# Nanobody variants against a Planctomycetota plasmid stabilization system protein

The target was a plasmid stabilization system protein from Planctomycetota.

Target sequence: MAEVVYAPEADDDLESIVGYIARDKPTAAREWLLKLRETCETIATQSGVGEERKGFGIPGCSSFSVGQYVVFFRPIEGGIEVSRVIHGSRDM

Starting nanobody (VHH) sequence, numbered sequentially: EVQLLESGGGEVQPGGSLRLSCAASGFTFSIAFMSWYRQAPGKQREWVSVIYRKGRTEYAESVKGRFTISRDNAKNTLYLQMSSLRAEDTAVYYCAKLAIEDVRLPIYWGQGTLVTVKP

Here is the predicted structure of the unmutated complex.
């Protein structure tokens, strides 16, 4: 089974985002995080066949979006490592 | 299994203080991501405060400066210290755990404890 590893910084990012959403809508926070994890698992399975997603970010890492947030990741043995999850901003 | 049991509610005069407790079991409490919510009669449940897994705290503007969230890891208990209470603080207060560490991300709620600030 493909593995998804979350770096300590990504865990902190996820907690802050979940905490922010949960202020008004705790069920929406749960749904957002479940969708993020499901997407990461799907990508990890596809990355297990050797394809890099360099078109989504800085050379050597890749990204995808879940809602208004951008997930940065890189391939690792047997899956992916998520390095950061950052709010997509027009002024990034 | 995760269990949350609130206590410490009651009646209090305006300007008074109460400390709510939430006894917790079934998870590693010292790194828990936990919150307090409240629901006044006829209103939607609203967020009050959160303590993050690494100890950072945040508060709703309506309670900032008057309420303090904390935890005692030796007793597996989450607290909400309420002071300078006002009539608008009257509500059922709920302790909640968002189990970020669980791949299913369940949300656990306590049964609630009633706080009444007499006008």
């Amino acid at each position: 089974m493909a593995e998804v590893v979350y770096a300590p910084e990504a865990d902190d990012d996820l907690e802050s985002i979940v905490g922010y959403i949960a202020r008004d809508k705790p069920t929406a926070a749960r749904e957002w995080l479940l969708k993020l994890r499901e997407t990461c698992e799907t990508i990890a399975t596809q990355s297990g066949v050797g394809e890099e997603r360099k078109g989504f970010g800085i050379p050597g890492c890749s990204s995808f979006s879940v809602g208004q947030y951008v997930v940065f990741f890189r391939p690792i043995e047997g899956g992916i490592e998520v390095s950061r999850v950052i709010h997509g901003s027009r002024d990034m | 299994e995760v269990q949350l049991l609130e206590s410490g509610g009651g009646e209090v005069q305006p300007g008074g203080s109460l400390r709510l407790s939430c006894a917790a079991s079934g998870f590693t409490f010292s790194i828990a991501f936990m919150s307090w919510y409240r629901q006044a009669p006829g209103k939607q449940r609203e967020w009050v405060s959160v303590i993050y897994r690494k100890g950072r705290t945040e508060y709703a503007e309506s309670v900032k400066g008057r309420f303090t969230i904390s935890r005692d890891n030796a007793k597996n208990t989450l607290y909400l210290q309420m002071s300078s209470l006002r009539a608008e603080d009257t509500a059922v207060y709920y302790c909640a755990k968002l189990a970020i560490e669980d791949v299913r991300l369940p949300i656990y709620w306590g049964q609630g404890t009633l706080v009444t600030v007499k006008p």

All structures and binding effects described here were predicted by computation, and none was measured.

## 1. R53Y/R56W/E58D

These replacements lay in the binder's CDR2, where R53 and E58 formed salt bridges with target E15 and R23, respectively, and R56 hydrogen-bonded to target S16. Predicted affinity decreased sharply relative to the starting design. The variant could not be placed reliably on the target. Disrupted charge pairing was a plausible cause, though no single replacement could be blamed.

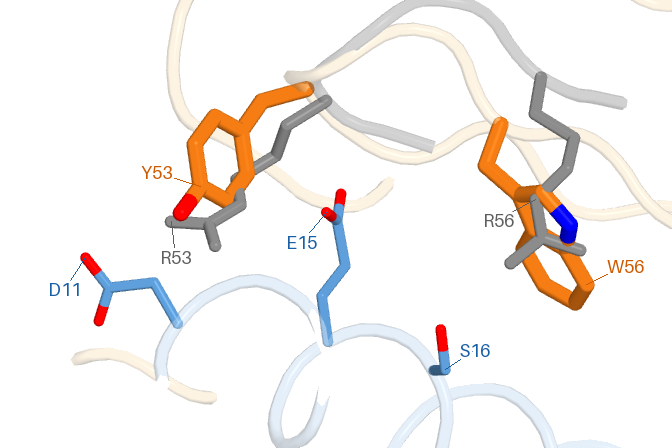
R53Y/R56W near target D11, E15 and S16, with old side chains in gray, new ones in orange and target residues in blue. Each close-up shows one of several predicted models, with close polar atoms joined by dashes; the text goes by what most predictions agree on, which may be fewer bonds.

## 2. F33R

In CDR1, binder F33 rested against E15, V18 and G19 of a target helix. Arginine was computed to be strongly unfavorable, and its contacts were uncertain. The small nonpolar surface at target V18 and G19 probably accommodated a charged group poorly, even with E15 nearby.

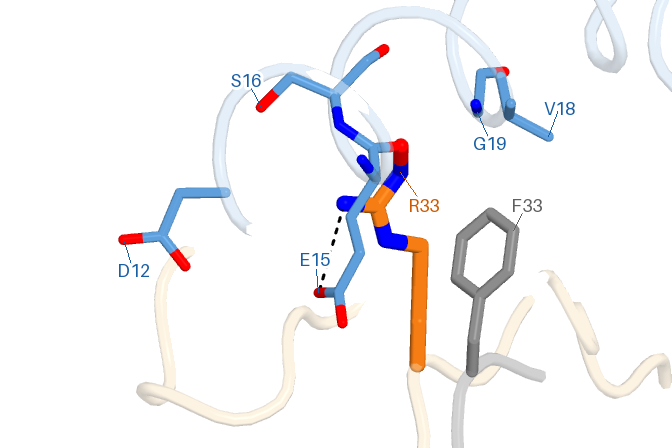
F33R beside target E15, V18 and G19.

## 3. K54Y/R56L/I100K

Binder K54 paired with target D12, and R56 bonded to target S16. In CDR3, I100 lay against target V18 and L33 and made a backbone hydrogen bond to target R37. Predicted affinity decreased greatly, and no dependable binding geometry emerged. Losing polar contacts and bringing lysine to a hydrophobic patch may both have contributed.

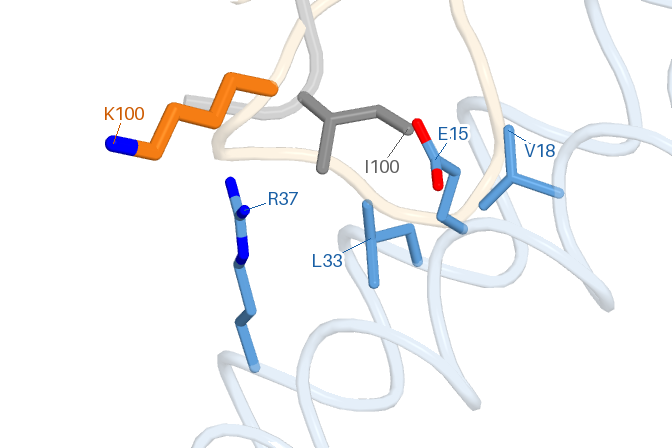
I100K overlaid on the working design's pose, near target V18, L33 and R37.

## 4. I100R/L105W/I107Y

This variant altered aliphatic residues of CDR3: I100 contacted target V18 and L33, L105 met target R30, L33 and L34, and I107 met target P26 and R30. The combination was computed to be unfavorable. The new arrangement was uncertain, so crowding by the larger side chains remained only a possible explanation.

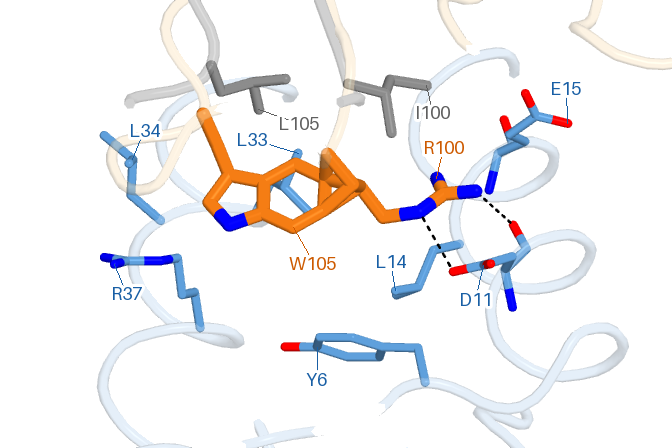
I100R/L105W with target E15, L33, L34 and R37.

## 5. Y52S

The ring of binder Y52, in CDR2, lay over target E15 and S16. With serine, predicted affinity decreased steeply and the complex could not be modelled with confidence. Serine retained a hydroxyl but was probably too short to cover this stretch of helix.

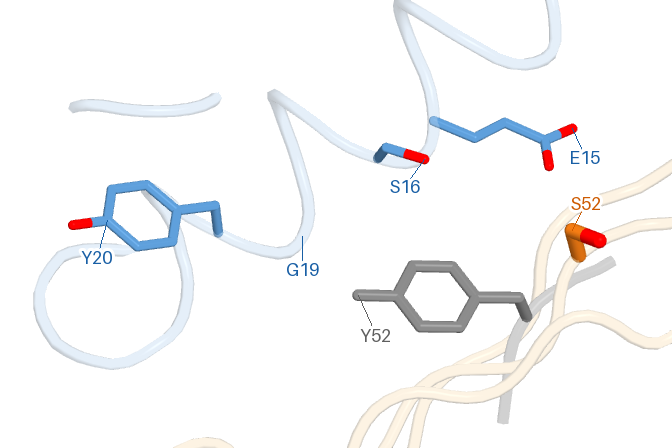
Y52S beside target E15, S16, G19 and Y20.

## 6. F33K/K54N/R56N

Binder F33 covered target E15, V18 and G19, while K54 and R56 made polar contacts with target D12 and S16. Replacing them was computed to be highly unfavorable. No contacts could be assigned, but the result was consistent with F33R in suggesting that a positive charge did not suit binder position 33.

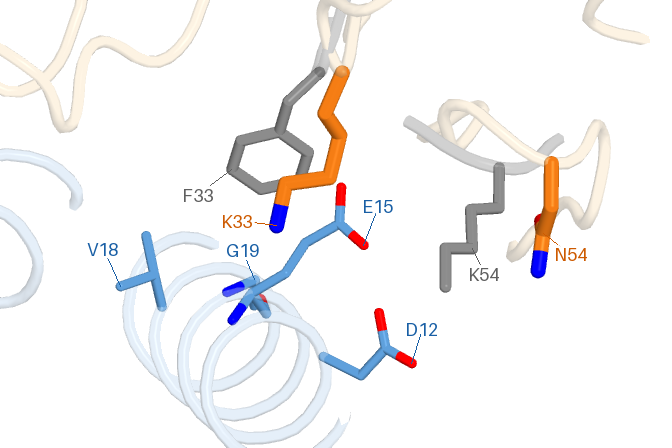
F33K/K54N superposed on the working design's pose, with target D12, E15, V18 and G19.

## 7. F33N/Y52F/R56G

Binder F33, Y52 and R56 all faced the target helix between E15 and G19. A large decrease in predicted affinity followed their replacement, leaving the binding mode unresolved. The variant gave up nonpolar surface at binder position 33, a hydroxyl at 52 and the whole side chain at 56, and these effects could not be separated.

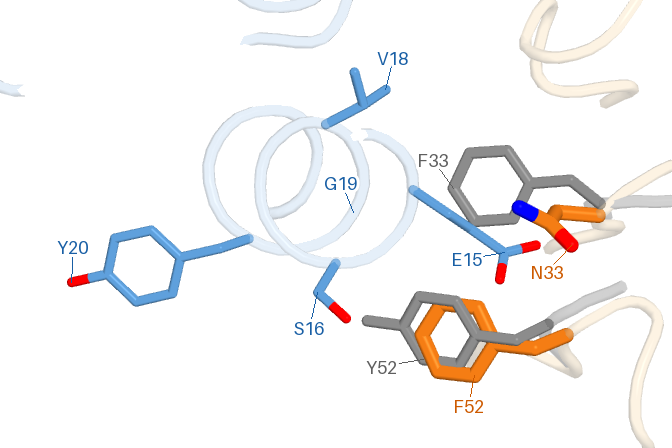
F33N/Y52F overlaid on the working design's pose, near target E15, S16, V18 and G19.

## 8. Y52K/R56S/D102E

Binder Y52 and R56 converged on target S16, whereas D102 in CDR3 only grazed target R37. The variant was computed to be strongly unfavorable and had no well-defined placement. Given Y52S, loss of the aromatic ring could have been sufficient, although the other replacements were not tested alone.

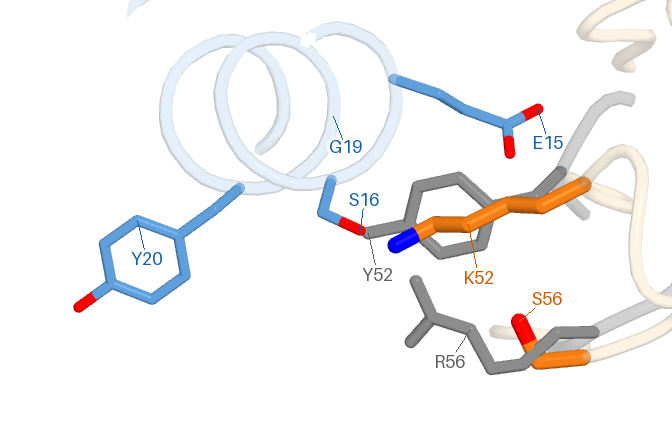
Y52K/R56S with target E15, S16, G19 and Y20.

## 9. Y52N/R53K/V103W

Binder Y52 and R53 both engaged target E15, and V103 in CDR3 made marginal contact with target L34. Predicted affinity decreased markedly, with no trustworthy model of the interface. Lysine preserved the charge at binder position 53, suggesting that shape or hydrogen-bond geometry mattered as well as charge.

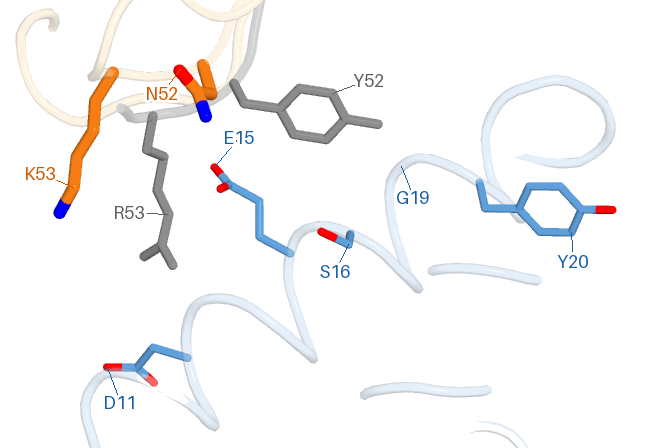
Y52N/R53K superposed on the working design's pose, with target D11, E15 and S16.

## 10. F33M

Methionine replaced the binder's CDR1 phenylalanine, which lay against target E15, V18 and G19. Predicted affinity increased greatly, and this variant succeeded the starting sequence as the working design.

M33 retained contact with target E15 and G19. Elsewhere, binder R53 gained a salt bridge to target D12, and V103 gained packing against target L33 and a backbone hydrogen bond to target R30. Binder L105 lost its packing against target R30, L33 and L34. A flexible, nonpolar side chain may have fitted the helix better than a rigid ring, letting the neighboring loops settle differently without the charge that arginine had introduced.

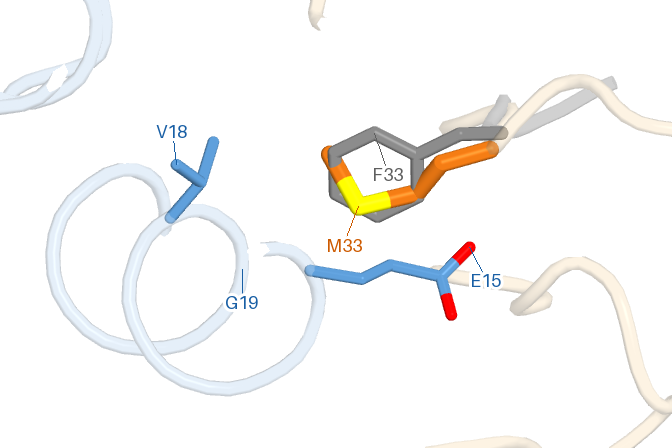
F33M beside target E15, V18 and G19.

## 11. R53L

In the working design, R53 formed salt bridges with target D12 and E15, lay against target D11 and E15, and made a backbone hydrogen bond to E15. Leucine was computed to be highly unfavorable, and no reliable complex was obtained. This single replacement suggested that the acidic patch needed a positively charged partner.

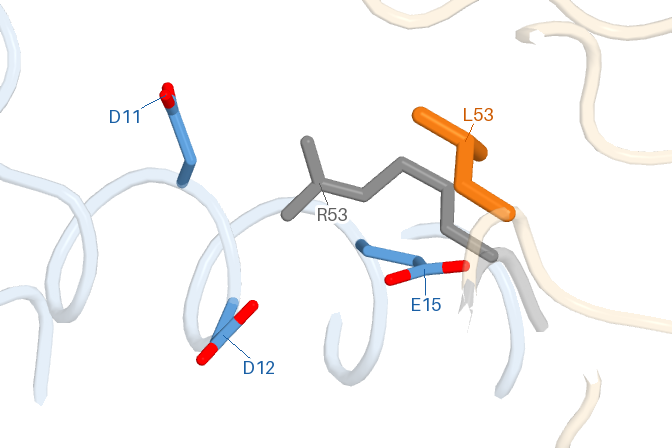
R53L near target D11, D12 and E15.

## 12. E58Y/V103W/L105E

Binder E58 now only brushed target R23. V103 contacted target L33, L34 and R37, and both V103 and L105 made backbone hydrogen bonds to target R30. The replacements were computed to be favorable and were carried into the working design.

Y58 packed against target R23, W103 extended across target L33, L34, R37, E38 and E41, and E105 kept its backbone bond. The broader aromatic surfaces may have outweighed several apparent costs: binder E101 approached the like-charged target D11, and binder Y52, R56 and I100 lost contacts with target G19, S16 and L33, respectively.

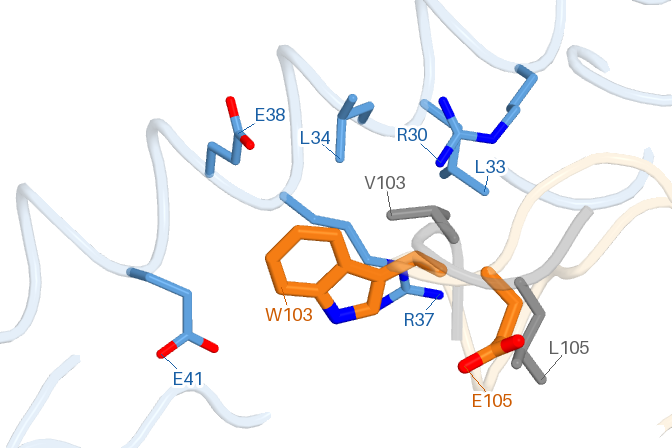
V103W/L105E with target R30, L33, L34, R37, E38 and E41.

## 13. Y58E/W103V/P106D

This variant reverted binder Y58, which lay on target R23, and W103, which reached from target L33 to E41. It also replaced P106, a CDR3 residue in slight contact with target R30. Predicted affinity was essentially unchanged, and the working design was retained.

E58 and D106 formed salt bridges with target R23 and R30, respectively, while V103 packed only against target R37. Other contacts shifted in both directions, with binder R56 regaining target S16 and R53 losing its bridge to target D12. The new charge pairs may have roughly offset the lost packing.

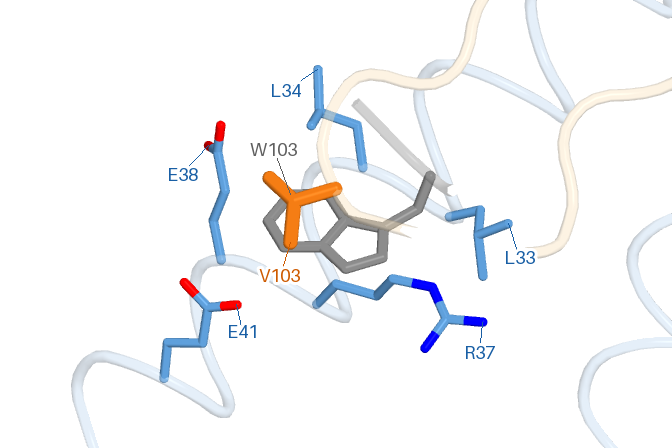
W103V beside target L33, L34, R37, E38 and E41.

## 14. Y52S/E101D/P106D

Binder Y52 covered target E15 and S16, E101 sat near the acidic target D11, and P106 lightly touched target R30. Predicted affinity decreased sharply, and the new contacts could not be established. Y52S was the likeliest cause, since it had produced a similar result alone.

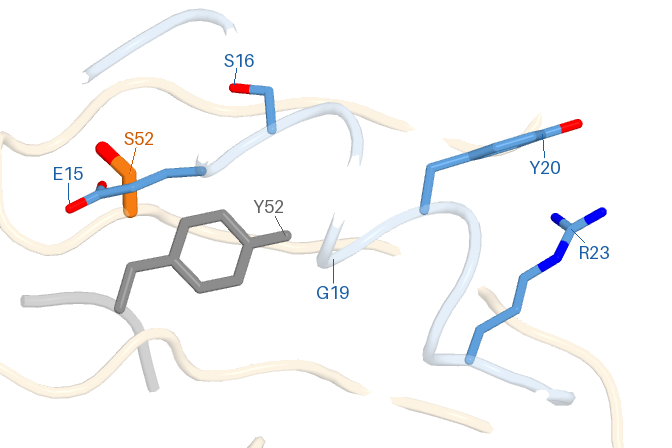
Y52S with target E15, S16, G19, Y20 and R23.

## 15. W103V/E105F/P106D

Within CDR3, W103 lay along the target helix from L33 to E41, E105 contributed only a backbone hydrogen bond to target R30, and P106 skimmed that same arginine. Predicted affinity increased, and the variant became the working design.

F105 kept the backbone bond and nestled among target V18, A22, P26, A29 and R30. D106 formed a salt bridge with target R30, and V103 met target Y6, L33 and R37. Binder Y52 gained a hydrogen bond to the backbone of target S16, although M33 and L98 lost contact with target V18, and I100 lost its bond to target R37. Phenylalanine plausibly suited this largely nonpolar surface, with aspartate pairing at its edge, but their contributions were not isolated.

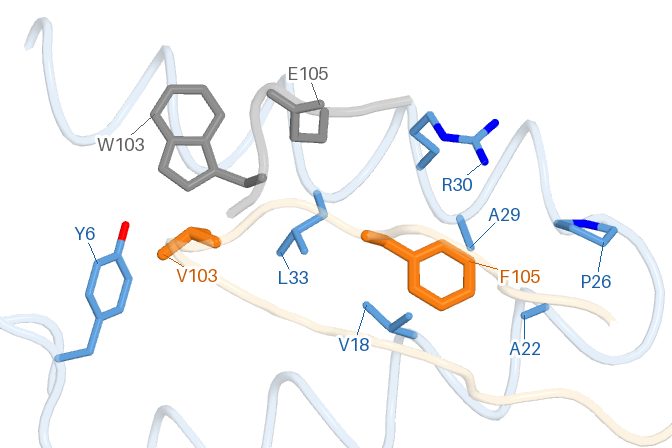
W103V/E105F among target Y6, V18, A22, P26, A29, R30 and L33.

## 16. Y52D/R53L/Y58M

In CDR2, Y52 contacted target E15, S16 and G19, R53 bridged target D12 and E15, and Y58 rested on target R23. The set was computed to be strongly unfavorable and yielded no credible binding geometry. R53L had been costly alone, and an added aspartate near the acidic patch may have compounded the mismatch.

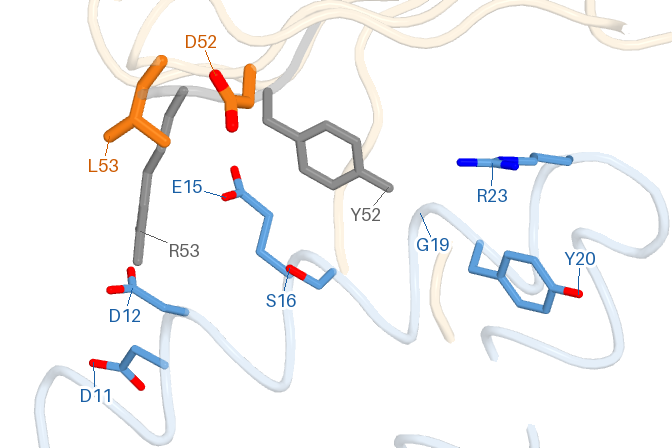
Y52D/R53L overlaid on the working design's pose, near target D11, D12, E15 and S16.

## 17. Y52F/F105L/D106G

Binder Y52 hydrogen-bonded to the backbone of target S16, F105 occupied the surface around target V18 and A29, and D106 paired with target R30. Predicted affinity decreased greatly.

The binder shifted on the target. F52 preserved the ring packing without the hydrogen bond, L105 packed only against target R30 and L34, and G106 could form no salt bridge. Binder Y58 also lost target R23, and V103 lost target Y6 and L33. Together, the removed groups had probably helped to hold the binder's orientation.

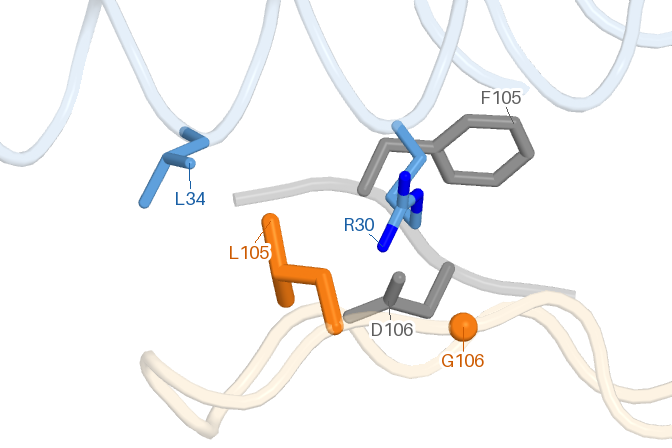
F105L/D106G near target R30 and L34, with the working design superposed on the variant's pose.

## 18. Y52W

Tryptophan replaced binder Y52, which lay over target E15, S16 and G19 and bonded to the S16 backbone. The replacement was computed to be highly unfavorable, and the binder's position became uncertain. Taken with Y52S, this implied a site suited to the size and hydroxyl placement of tyrosine, for which another aromatic ring was not an automatic substitute.

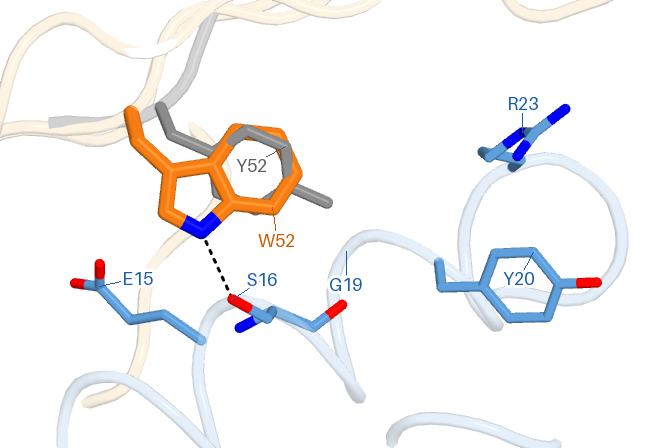
Y52W beside target E15, S16, G19, Y20 and R23.

## 19. R53Y/D102L/F105H

Binder R53 paired with target D12 and E15, D102 lay at the fringe of target R37, and F105 covered the nonpolar surface around target A22 and A29. Predicted affinity decreased steeply, so the working design was kept. No dependable contacts were available to explain this, but removing charge from the acidic patch and placing a more polar ring on a hydrophobic surface were both plausible causes.

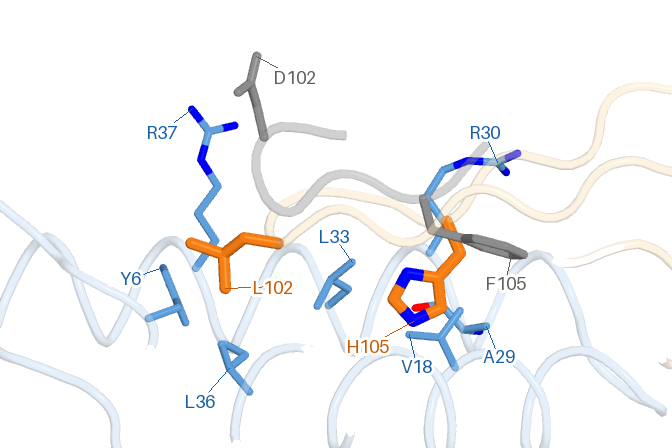
D102L/F105H overlaid on the working design's pose, with target V18, A29, R30, L33 and R37.

## Final design and preferences of the target

Variant 15 ranked highest, with a predicted affinity far above that of the starting design, from which it differed by F33M/E58Y/L105F/P106D. Its interface was modelled with confidence.

Final sequence: EVQLLESGGGEVQPGGSLRLSCAASGFTFSIAMMSWYRQAPGKQREWVSVIYRKGRTYYAESVKGRFTISRDNAKNTLYLQMSSLRAEDTAVYYCAKLAIEDVRFDIYWGQGTLVTVKP

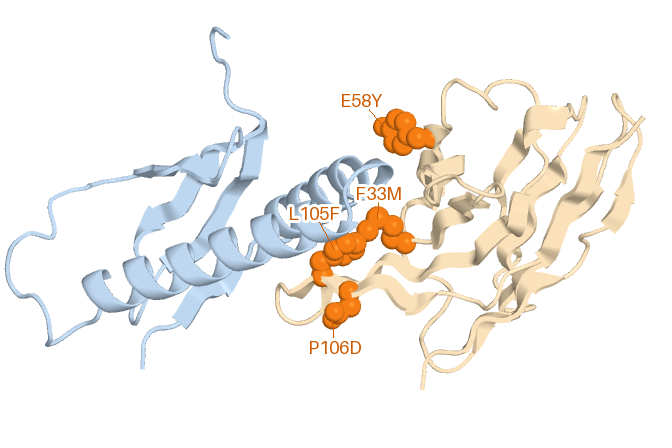
The final complex, with the target in pale blue, the binder in pale orange and side chains that differ from the start as orange spheres.

Along the target helix from D12 to G19, the predictions favored a flexible, nonpolar methionine at binder position 33, tyrosine at 52 and arginine at 53. These preferences were the best supported, because each was tested by single replacements. Binder K54 added a salt bridge to target D12. Farther along, binder Y58 and framework W47 lay against target R23, and framework Y37 bonded to the backbone of target A22.

In CDR3, the predictions favored hydrophobic coverage with an adjacent acidic residue. Binder I100 and V103 flanked target L33, F105 covered target V18, A22, P26 and A29, I107 met target P26, and D106 paired with target R30. This pattern, like the choice of Y58, rested on combined replacements, and binder position 103 accepted either valine or tryptophan in suitable contexts.

The predictions argued most clearly against arginine at binder position 33, a much smaller or larger residue at 52, and loss of the arginine at 53. More tentatively, they disfavored other polar residues at 33, a positive charge at 100, and exchanging F105 for leucine or histidine.